Engineer: The target is a PadR family transcriptional regulator from Pseudonocardiaceae, possibly one domain of it: MLGPKLTPLALMVLELLTERELHPYEMRQLLLERRRDRHVKITPGSLYRTVERLAEDGLIEVVETSRAGRRPERTVYMVTEAGSDGYAEQLREMLAIPADEYPQFPAVLACVHYLSKEDALTGLNQRRMQLEAGVAAYDAVIERLGKGEAPPVFWIDVQYRQAMQLAELRWVEQTIDDLTWDRLDWPAGEER

The starting nanobody, numbered sequentially along its chain, is: QVQLQESGGGLVQAGGSLRLSCAASGNIRLIMAMGWYRQAPGKERELVASIFGRGRTYYADSVKGRFTISRDNAKNTVYLQMNSLKPEDTAVYYCAAASDYLRFFLPKDDNDYGYWGQGTQVTVSS

A model of the two together, with the target as the first chain:
Amino acid sequence: MLGPKLTPLALMVLELLTERELHPYEMRQLLLERRRDRHVKITPGSLYRTVERLAEDGLIEVVETSRAGRRPERTVYMVTEAGSDGYAEQLREMLAIPADEYPQFPAVLACVHYLSKEDALTGLNQRRMQLEAGVAAYDAVIERLGKGEAPPVFWIDVQYRQAMQLAELRWVEQTIDDLTWDRLDWPAGEER
Amino acid sequence: QVQLQESGGGLVQAGGSLRLSCAASGNIRLIMAMGWYRQAPGKERELVASIFGRGRTYYADSVKGRFTISRDNAKNTVYLQMNSLKPEDTAVYYCAAASDYLRFFLPKDDNDYGYWGQGTQVTVSS
């Protein structure tokens, strides 16, 4: 709607800088401590490029005291007024409007008919076991967070991630069942 | 390393007031949340109040409207103003700090990444 588009990493860097001034090294540490790696790949290169782009766009700026001959890795950044406004605007837009995402599994499913029924069942059963382990891991995280006293809004992203894994697990289980009981017909190689 | 030093506890009559202080020292640059927990004898530790980010606050329901948390960034000190004290407020009050606001709220367990003071006794008599 309004303001520049932000990558998810840029959004999260801005979140940190709305809270206090930080070096890029400190940003990486905090992103990992908050487990933002659940949502975006964080590398030193991608983080530095993101910080540079945000500064070029005027959303963050160098703190004046860090210009006194300091090395780039020790540069402290702060959010600008435009950065704070842009962060809020992008949050509203990204919450309301789904992005075009291209996950791998639906693409694999579009092609799965190339495999034999036996190979498809083998792969789907392996995937089911991986999803069960992932759901159990989220159960443990959610139980720990629920014992804490943070309002649930601070960890609603964890609830979302588990809900999506459960939905995929349910779909995989149903599909295995449909293949097992011949409710999903399979191309020629299986019947011929 | 981060060190937390509480002060300001003591004995007070019901309806009275106390102000707790917690000074932080050491490697404090990445501390994003500070606040207070309390533990009465025979009870589990419970959250009282926290201050995090640029000054967002959270209070347990039992203390809302009576307690106020504040922060002096120049002194790296957090204060808890406790008004209208009740005998139920009797407890050891622990200052806590964490690098992340979610970690501040986690129950203390095997993976506690927070910092704690030694505690200060608050006793409210009838």

Analyst: All structures and outcomes here are a model's predictions, not laboratory measurements.

Engineer: What does p.Arg54Tyr do in the binder's CDR2?

Analyst: It is computed to be unfavorable. Arg54 rests against target Thr18, whereas the tyrosine variant cannot be placed reliably. A rigid aromatic ring may fit here less well than a flexible, positive side chain. The starting design remains the template, the best design so far.

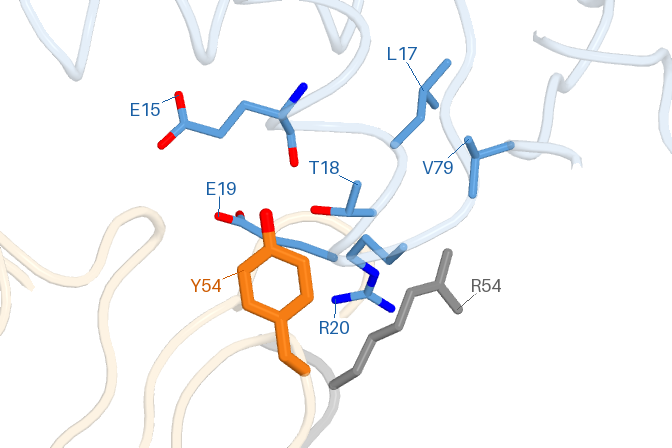
p.Arg54Tyr overlaid on the template's pose near target Thr18 and Glu19, with the old side chain gray, the new one orange and target residues blue. The close-ups each come from a single predicted structure, whose polar contacts are dashed; the text follows the consensus of the predictions, so the two can differ.

Engineer: What about p.Tyr101Ile + p.Asp109Leu + p.Tyr113Ile, all in CDR3?

Analyst: The modelled interface improves, and this becomes the template. Asp109 has no lasting contact, but leucine lies against target Arg144, Lys147 and Gly148 at a helix end, plausibly covering their nonpolar portions. Ile101 keeps the tyrosine's contact with target Phe154 while giving up Arg34, and Ile113 only grazes target Arg144. The credit belongs to the three edits together.

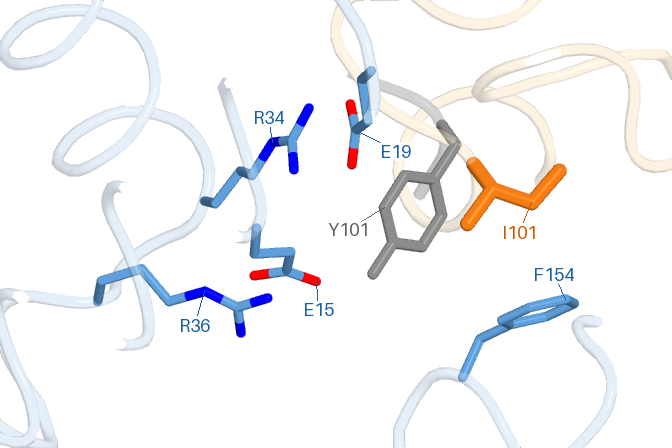
p.Tyr101Ile, with target Arg34 and Phe154.

Engineer: And p.Tyr58Ile + p.Ser99Tyr + p.Phe105Leu?

Analyst: That set comes out behind in the prediction and is dropped. In CDR2, position 58 trades target Pro151 for Phe154. In CDR3, Tyr99 leans on target Leu30 and Glu33 but lacks the serine's hydrogen bonds to Glu33 and Arg34. Leu105 gains a backbone hydrogen bond with target Glu149 while losing Pro151 and Phe154. Any of these exchanges could be responsible.

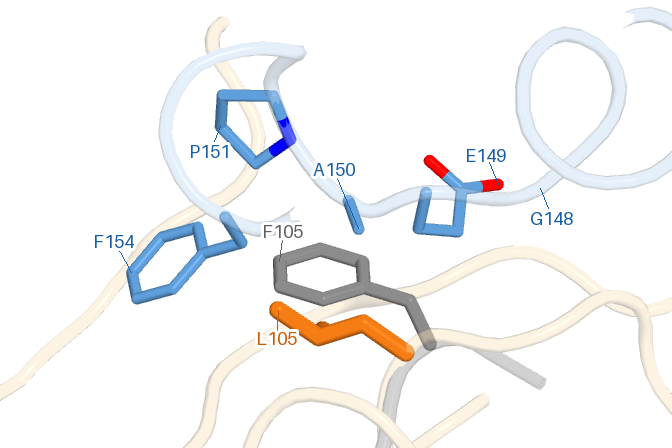
p.Phe105Leu, with target Glu149, Ala150, Pro151 and Phe154.

Engineer: How does p.Arg54Lys compare?

Analyst: The prediction is essentially unchanged, so the template keeps arginine. Both side chains lie against target Thr18 and Glu19. Lysine is also long, flexible and positive, which may be all this site needs.

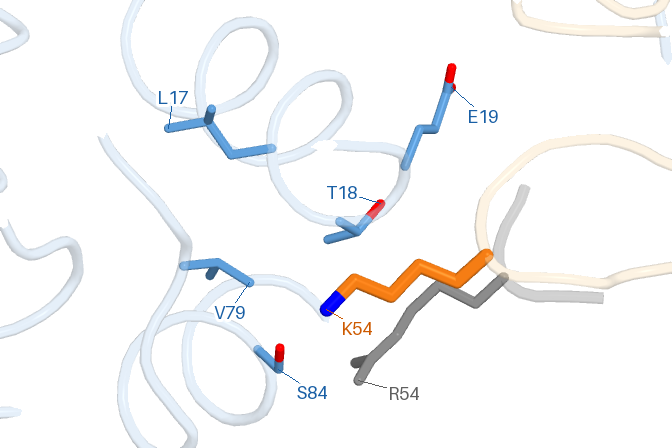
p.Arg54Lys, with target Thr18 and Glu19.

Engineer: What happens with p.Arg56Ile, also in CDR2?

Analyst: The modelled interface deteriorates, and Arg56 stays. Neither side chain touches the target consistently. Elsewhere, binder Phe105 shifts from target Phe154 toward Glu149, and binder Arg103 loses a hydrogen bond to the backbone of target Glu33. Any effect seems indirect.

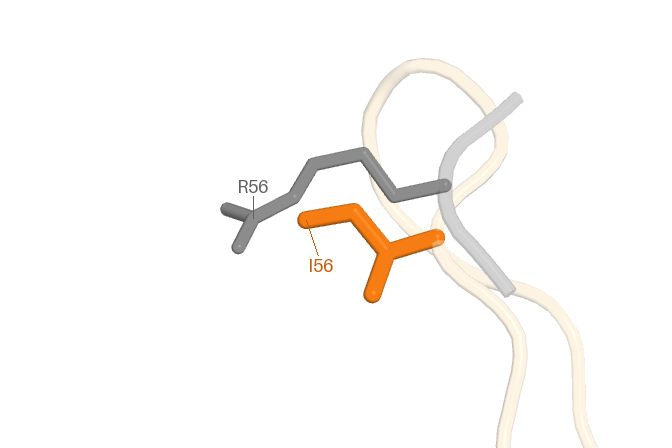
p.Arg56Ile, with no target residue close enough to draw.

Engineer: What about p.Ala33Val in CDR1?

Analyst: It comes out far behind in the prediction and is discarded. Ala33 makes no regular target contact, yet with valine the model finds no dependable binding arrangement. Contacts don't explain this, though a branched side chain might crowd the binder's own loops.

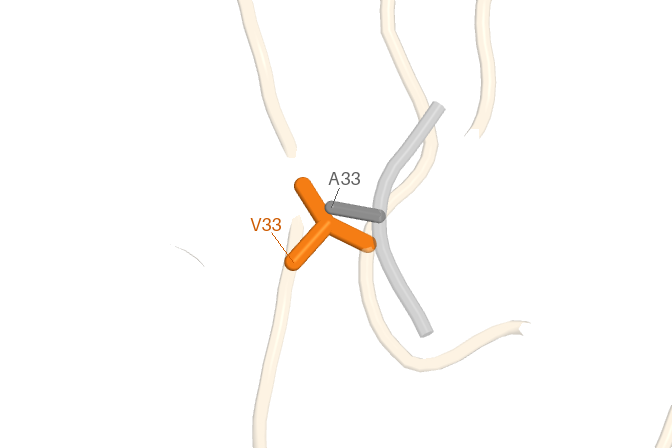
p.Ala33Val, with no target residue within drawing range.

Engineer: How does p.Leu30Ser + p.Met32Glu + p.Leu109Asp fare?

Analyst: It is computed to be strongly unfavorable, so the template stands. In CDR1, binder Leu30 normally sits against target Glu26, Gln29 and Leu30, and Met32 against target Arg20 and Leu22. Leu109 covers the helix end around target Lys147. With all three made polar or charged, the placement becomes uncertain. Lost hydrophobic packing is a likely cause, though the edits cannot be separated.

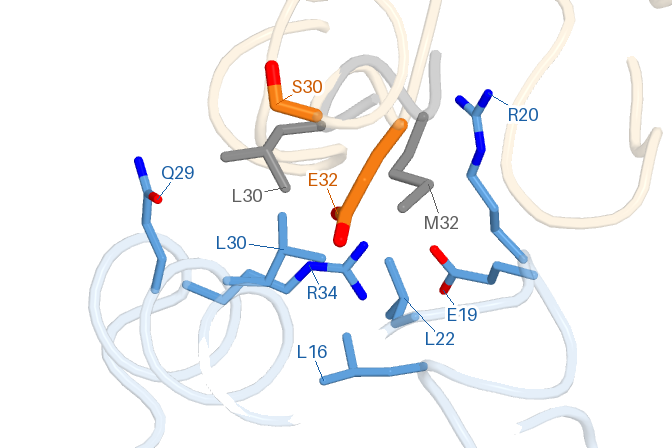
p.Met32Glu + p.Leu30Ser overlaid on the template's pose, near target Arg20, Leu22, Gln29 and Leu30.

Engineer: And p.Phe52Ile in CDR2?

Analyst: The modelled interface deteriorates sharply, and Phe52 is retained. Its ring meets target Phe154, while the isoleucine variant has no trustworthy pose. Since both residues are hydrophobic, the ring's reach or flat face probably matters.

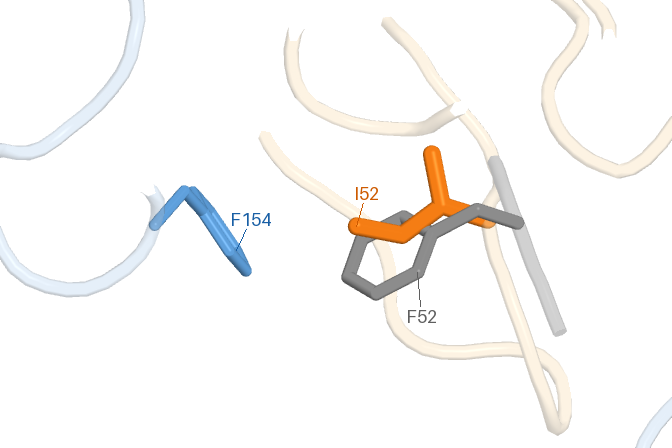
p.Phe52Ile, with target Phe154.

Engineer: What does p.Pro107Asn do in CDR3?

Analyst: This edit comes out ahead in the prediction and joins the template. Neither residue holds a contact with the target, but neighboring binder Leu106 now packs against target Arg144. Removing proline's backbone constraint may let the loop settle better.

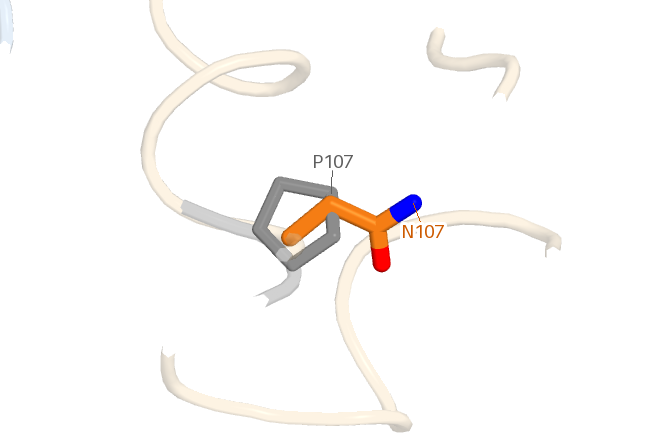
p.Pro107Asn, with no target residue near enough to show.

Engineer: What about p.Asp100Gln in the same loop?

Analyst: It is computed to be unfavorable and is left out. Both residues touch target Arg34, but glutamine is longer and uncharged. Elsewhere, binder Ile31 gains a backbone hydrogen bond to target Arg20, while binder Asp110 loses its salt bridge with target Arg144, which may account for the decline.

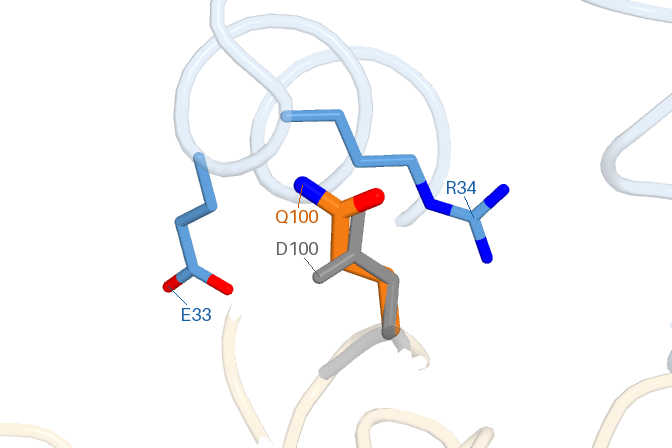
p.Asp100Gln, with target Glu33 and Arg34.

Engineer: And p.Phe105Arg?

Analyst: The variant falls far behind in the prediction, so phenylalanine stays. Phe105 lies across target Ala150, Pro151 and Phe154, where a loop leads into a helix. With arginine, the model cannot settle on a pose. This nonpolar patch presumably suits a ring much better than a charge.

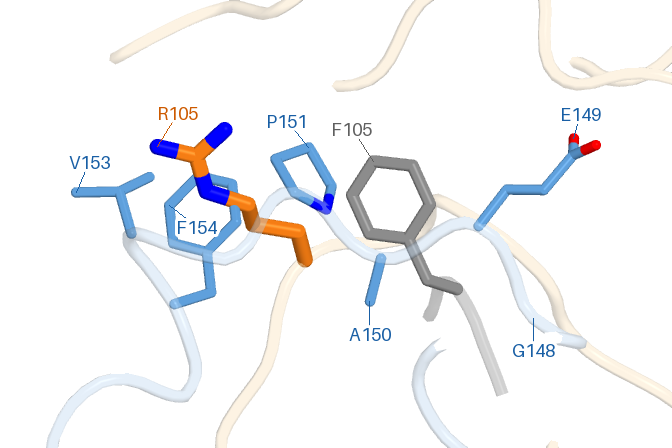
p.Phe105Arg overlaid on the template's pose, near target Ala150, Pro151 and Phe154.

Engineer: What comes of p.Ile101Pro + p.Leu109Asp + p.Ile113Ser?

Analyst: The set is computed to be highly unfavorable and is not kept. Pro101 still meets target Phe154, but Asp109 merely brushes target Lys147, and Ser113 loses the faint touch on target Arg144. Binder Asp110's salt bridge also disappears. This again suggests that the helix end prefers leucine to aspartate despite its positive charges, although proline could also distort CDR3.

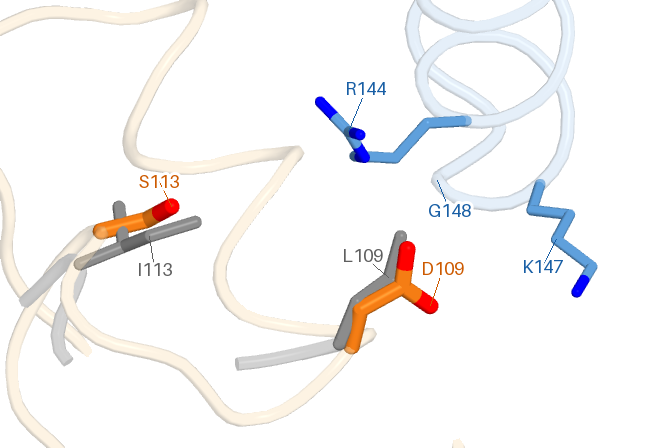
p.Leu109Asp + p.Ile113Ser, with target Arg144, Lys147 and Gly148.

Engineer: How about p.Tyr58Lys?

Analyst: The modelled interface deteriorates, leaving Tyr58 in the template. Lysine still reaches target Pro151, but binder Phe105 loses target Phe154. Aromatic rings pack well against proline, and this one may also support the surrounding cluster.

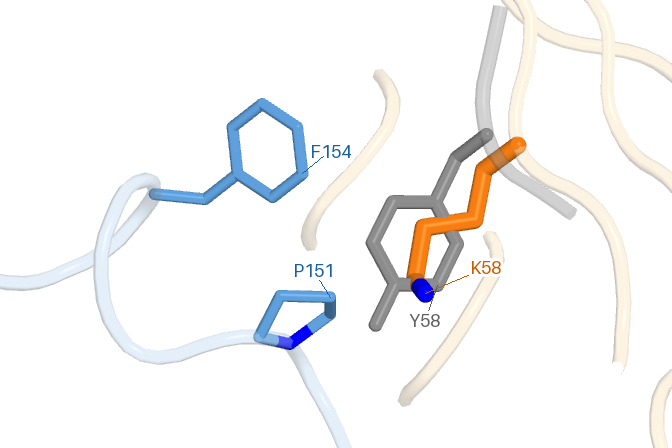
p.Tyr58Lys, with target Pro151 and Phe154.

Engineer: What does p.Asp100Ser give?

Analyst: The prediction stays about level, and the template keeps aspartate. Serine maintains contact with target Arg34, and binder Arg54 gains a hydrogen bond to the backbone of target Leu17. Given the glutamine result, a short side chain appears to matter more here than negative charge.

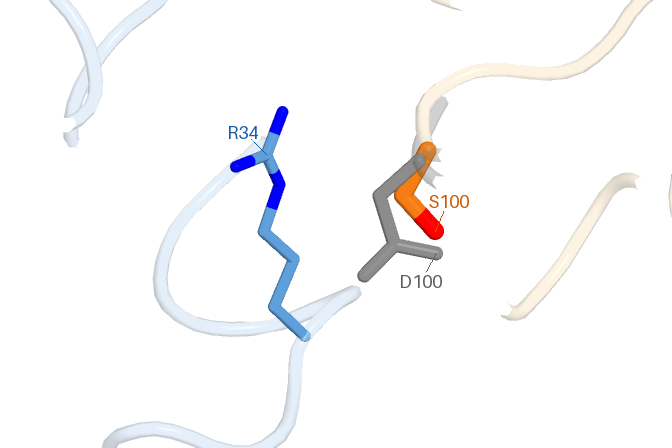
p.Asp100Ser, with target Arg34.

Engineer: What does p.Arg56Ile do on the current template?

Analyst: This time it is computed to be favorable, and it is carried forward. Position 56 still has no steady hold on the target, but binder Leu102 moves from target Leu145 to Phe154. The template differs from the earlier attempt only by Asn107, so the effect may depend on CDR3's conformation. Direct contacts don't explain the reversal.

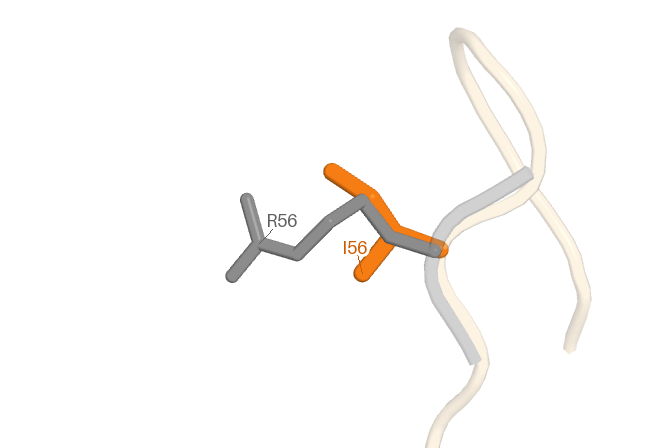
p.Arg56Ile, with no target residue close enough to appear.

Engineer: And p.Arg29Leu + p.Ile31Phe + p.Leu106Val?

Analyst: This step comes out behind in the prediction, and the template is unchanged. In CDR1, Arg29 forms a salt bridge with target Glu26 and hydrogen bonds with target Arg20 and Glu21. Leu29 loses these and takes over the patch at target Glu26, Gln29 and Leu30 that binder Leu30 vacates. Phe31 loses a marginal touch on target Arg20, while Val106 preserves contact with target Arg144 and Leu145. The lost polar anchor is a plausible cause, but is not tested alone.

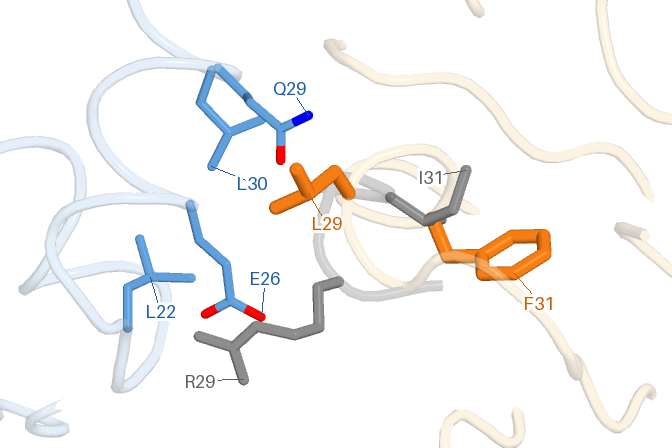
p.Arg29Leu + p.Ile31Phe, with the earlier binder overlaid on the new pose, near target Leu22, Glu26, Gln29 and Leu30.

Engineer: Which design is best overall?

Analyst: The one carrying p.Arg56Ile + p.Tyr101Ile + p.Pro107Asn + p.Asp109Leu + p.Tyr113Ile comes out far ahead of the start, with a confidently predicted interface: QVQLQESGGGLVQAGGSLRLSCAASGNIRLIMAMGWYRQAPGKERELVASIFGRGITYYADSVKGRFTISRDNAKNTVYLQMNSLKPEDTAVYYCAAASDILRFFLNKLDNDIGYWGQGTQVTVSS

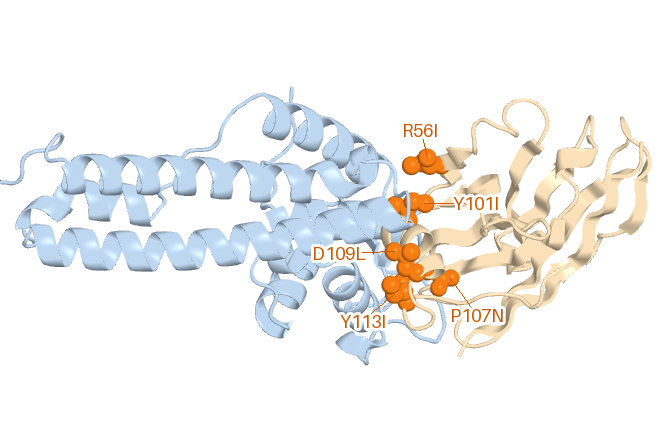
The final complex, with the target pale blue, the binder pale orange and side chains that differ from the start as orange spheres.

Engineer: What does this target want from a binder?

Analyst: The predictions favor a hydrophobic cluster around target Pro151, Phe154 and Trp155, with aromatic rings at binder positions 52, 58 and 105 and aliphatic side chains at 101 and 102. At the neighboring helix end, the best design sets Leu106 and Leu109 against target Arg144, flanked by salt bridges from binder Asp110 to Arg144 and binder Lys108 to target Glu149.

On the other side, the models favor keeping binder Arg29 paired with target Glu26, and binder Leu30 and Met32 as nonpolar packing, though these are only tested in groups. Binder Ser99 hydrogen-bonds to target Glu33. Position 100 suits a short polar residue, and 54 a flexible, positive one.

The predictions argue against putting charges in the hydrophobic patches, replacing the aromatic rings, or enlarging binder Ala33 to valine. Away from direct contact, they favor asparagine over proline at binder position 107, and isoleucine at 56 only once that asparagine is present.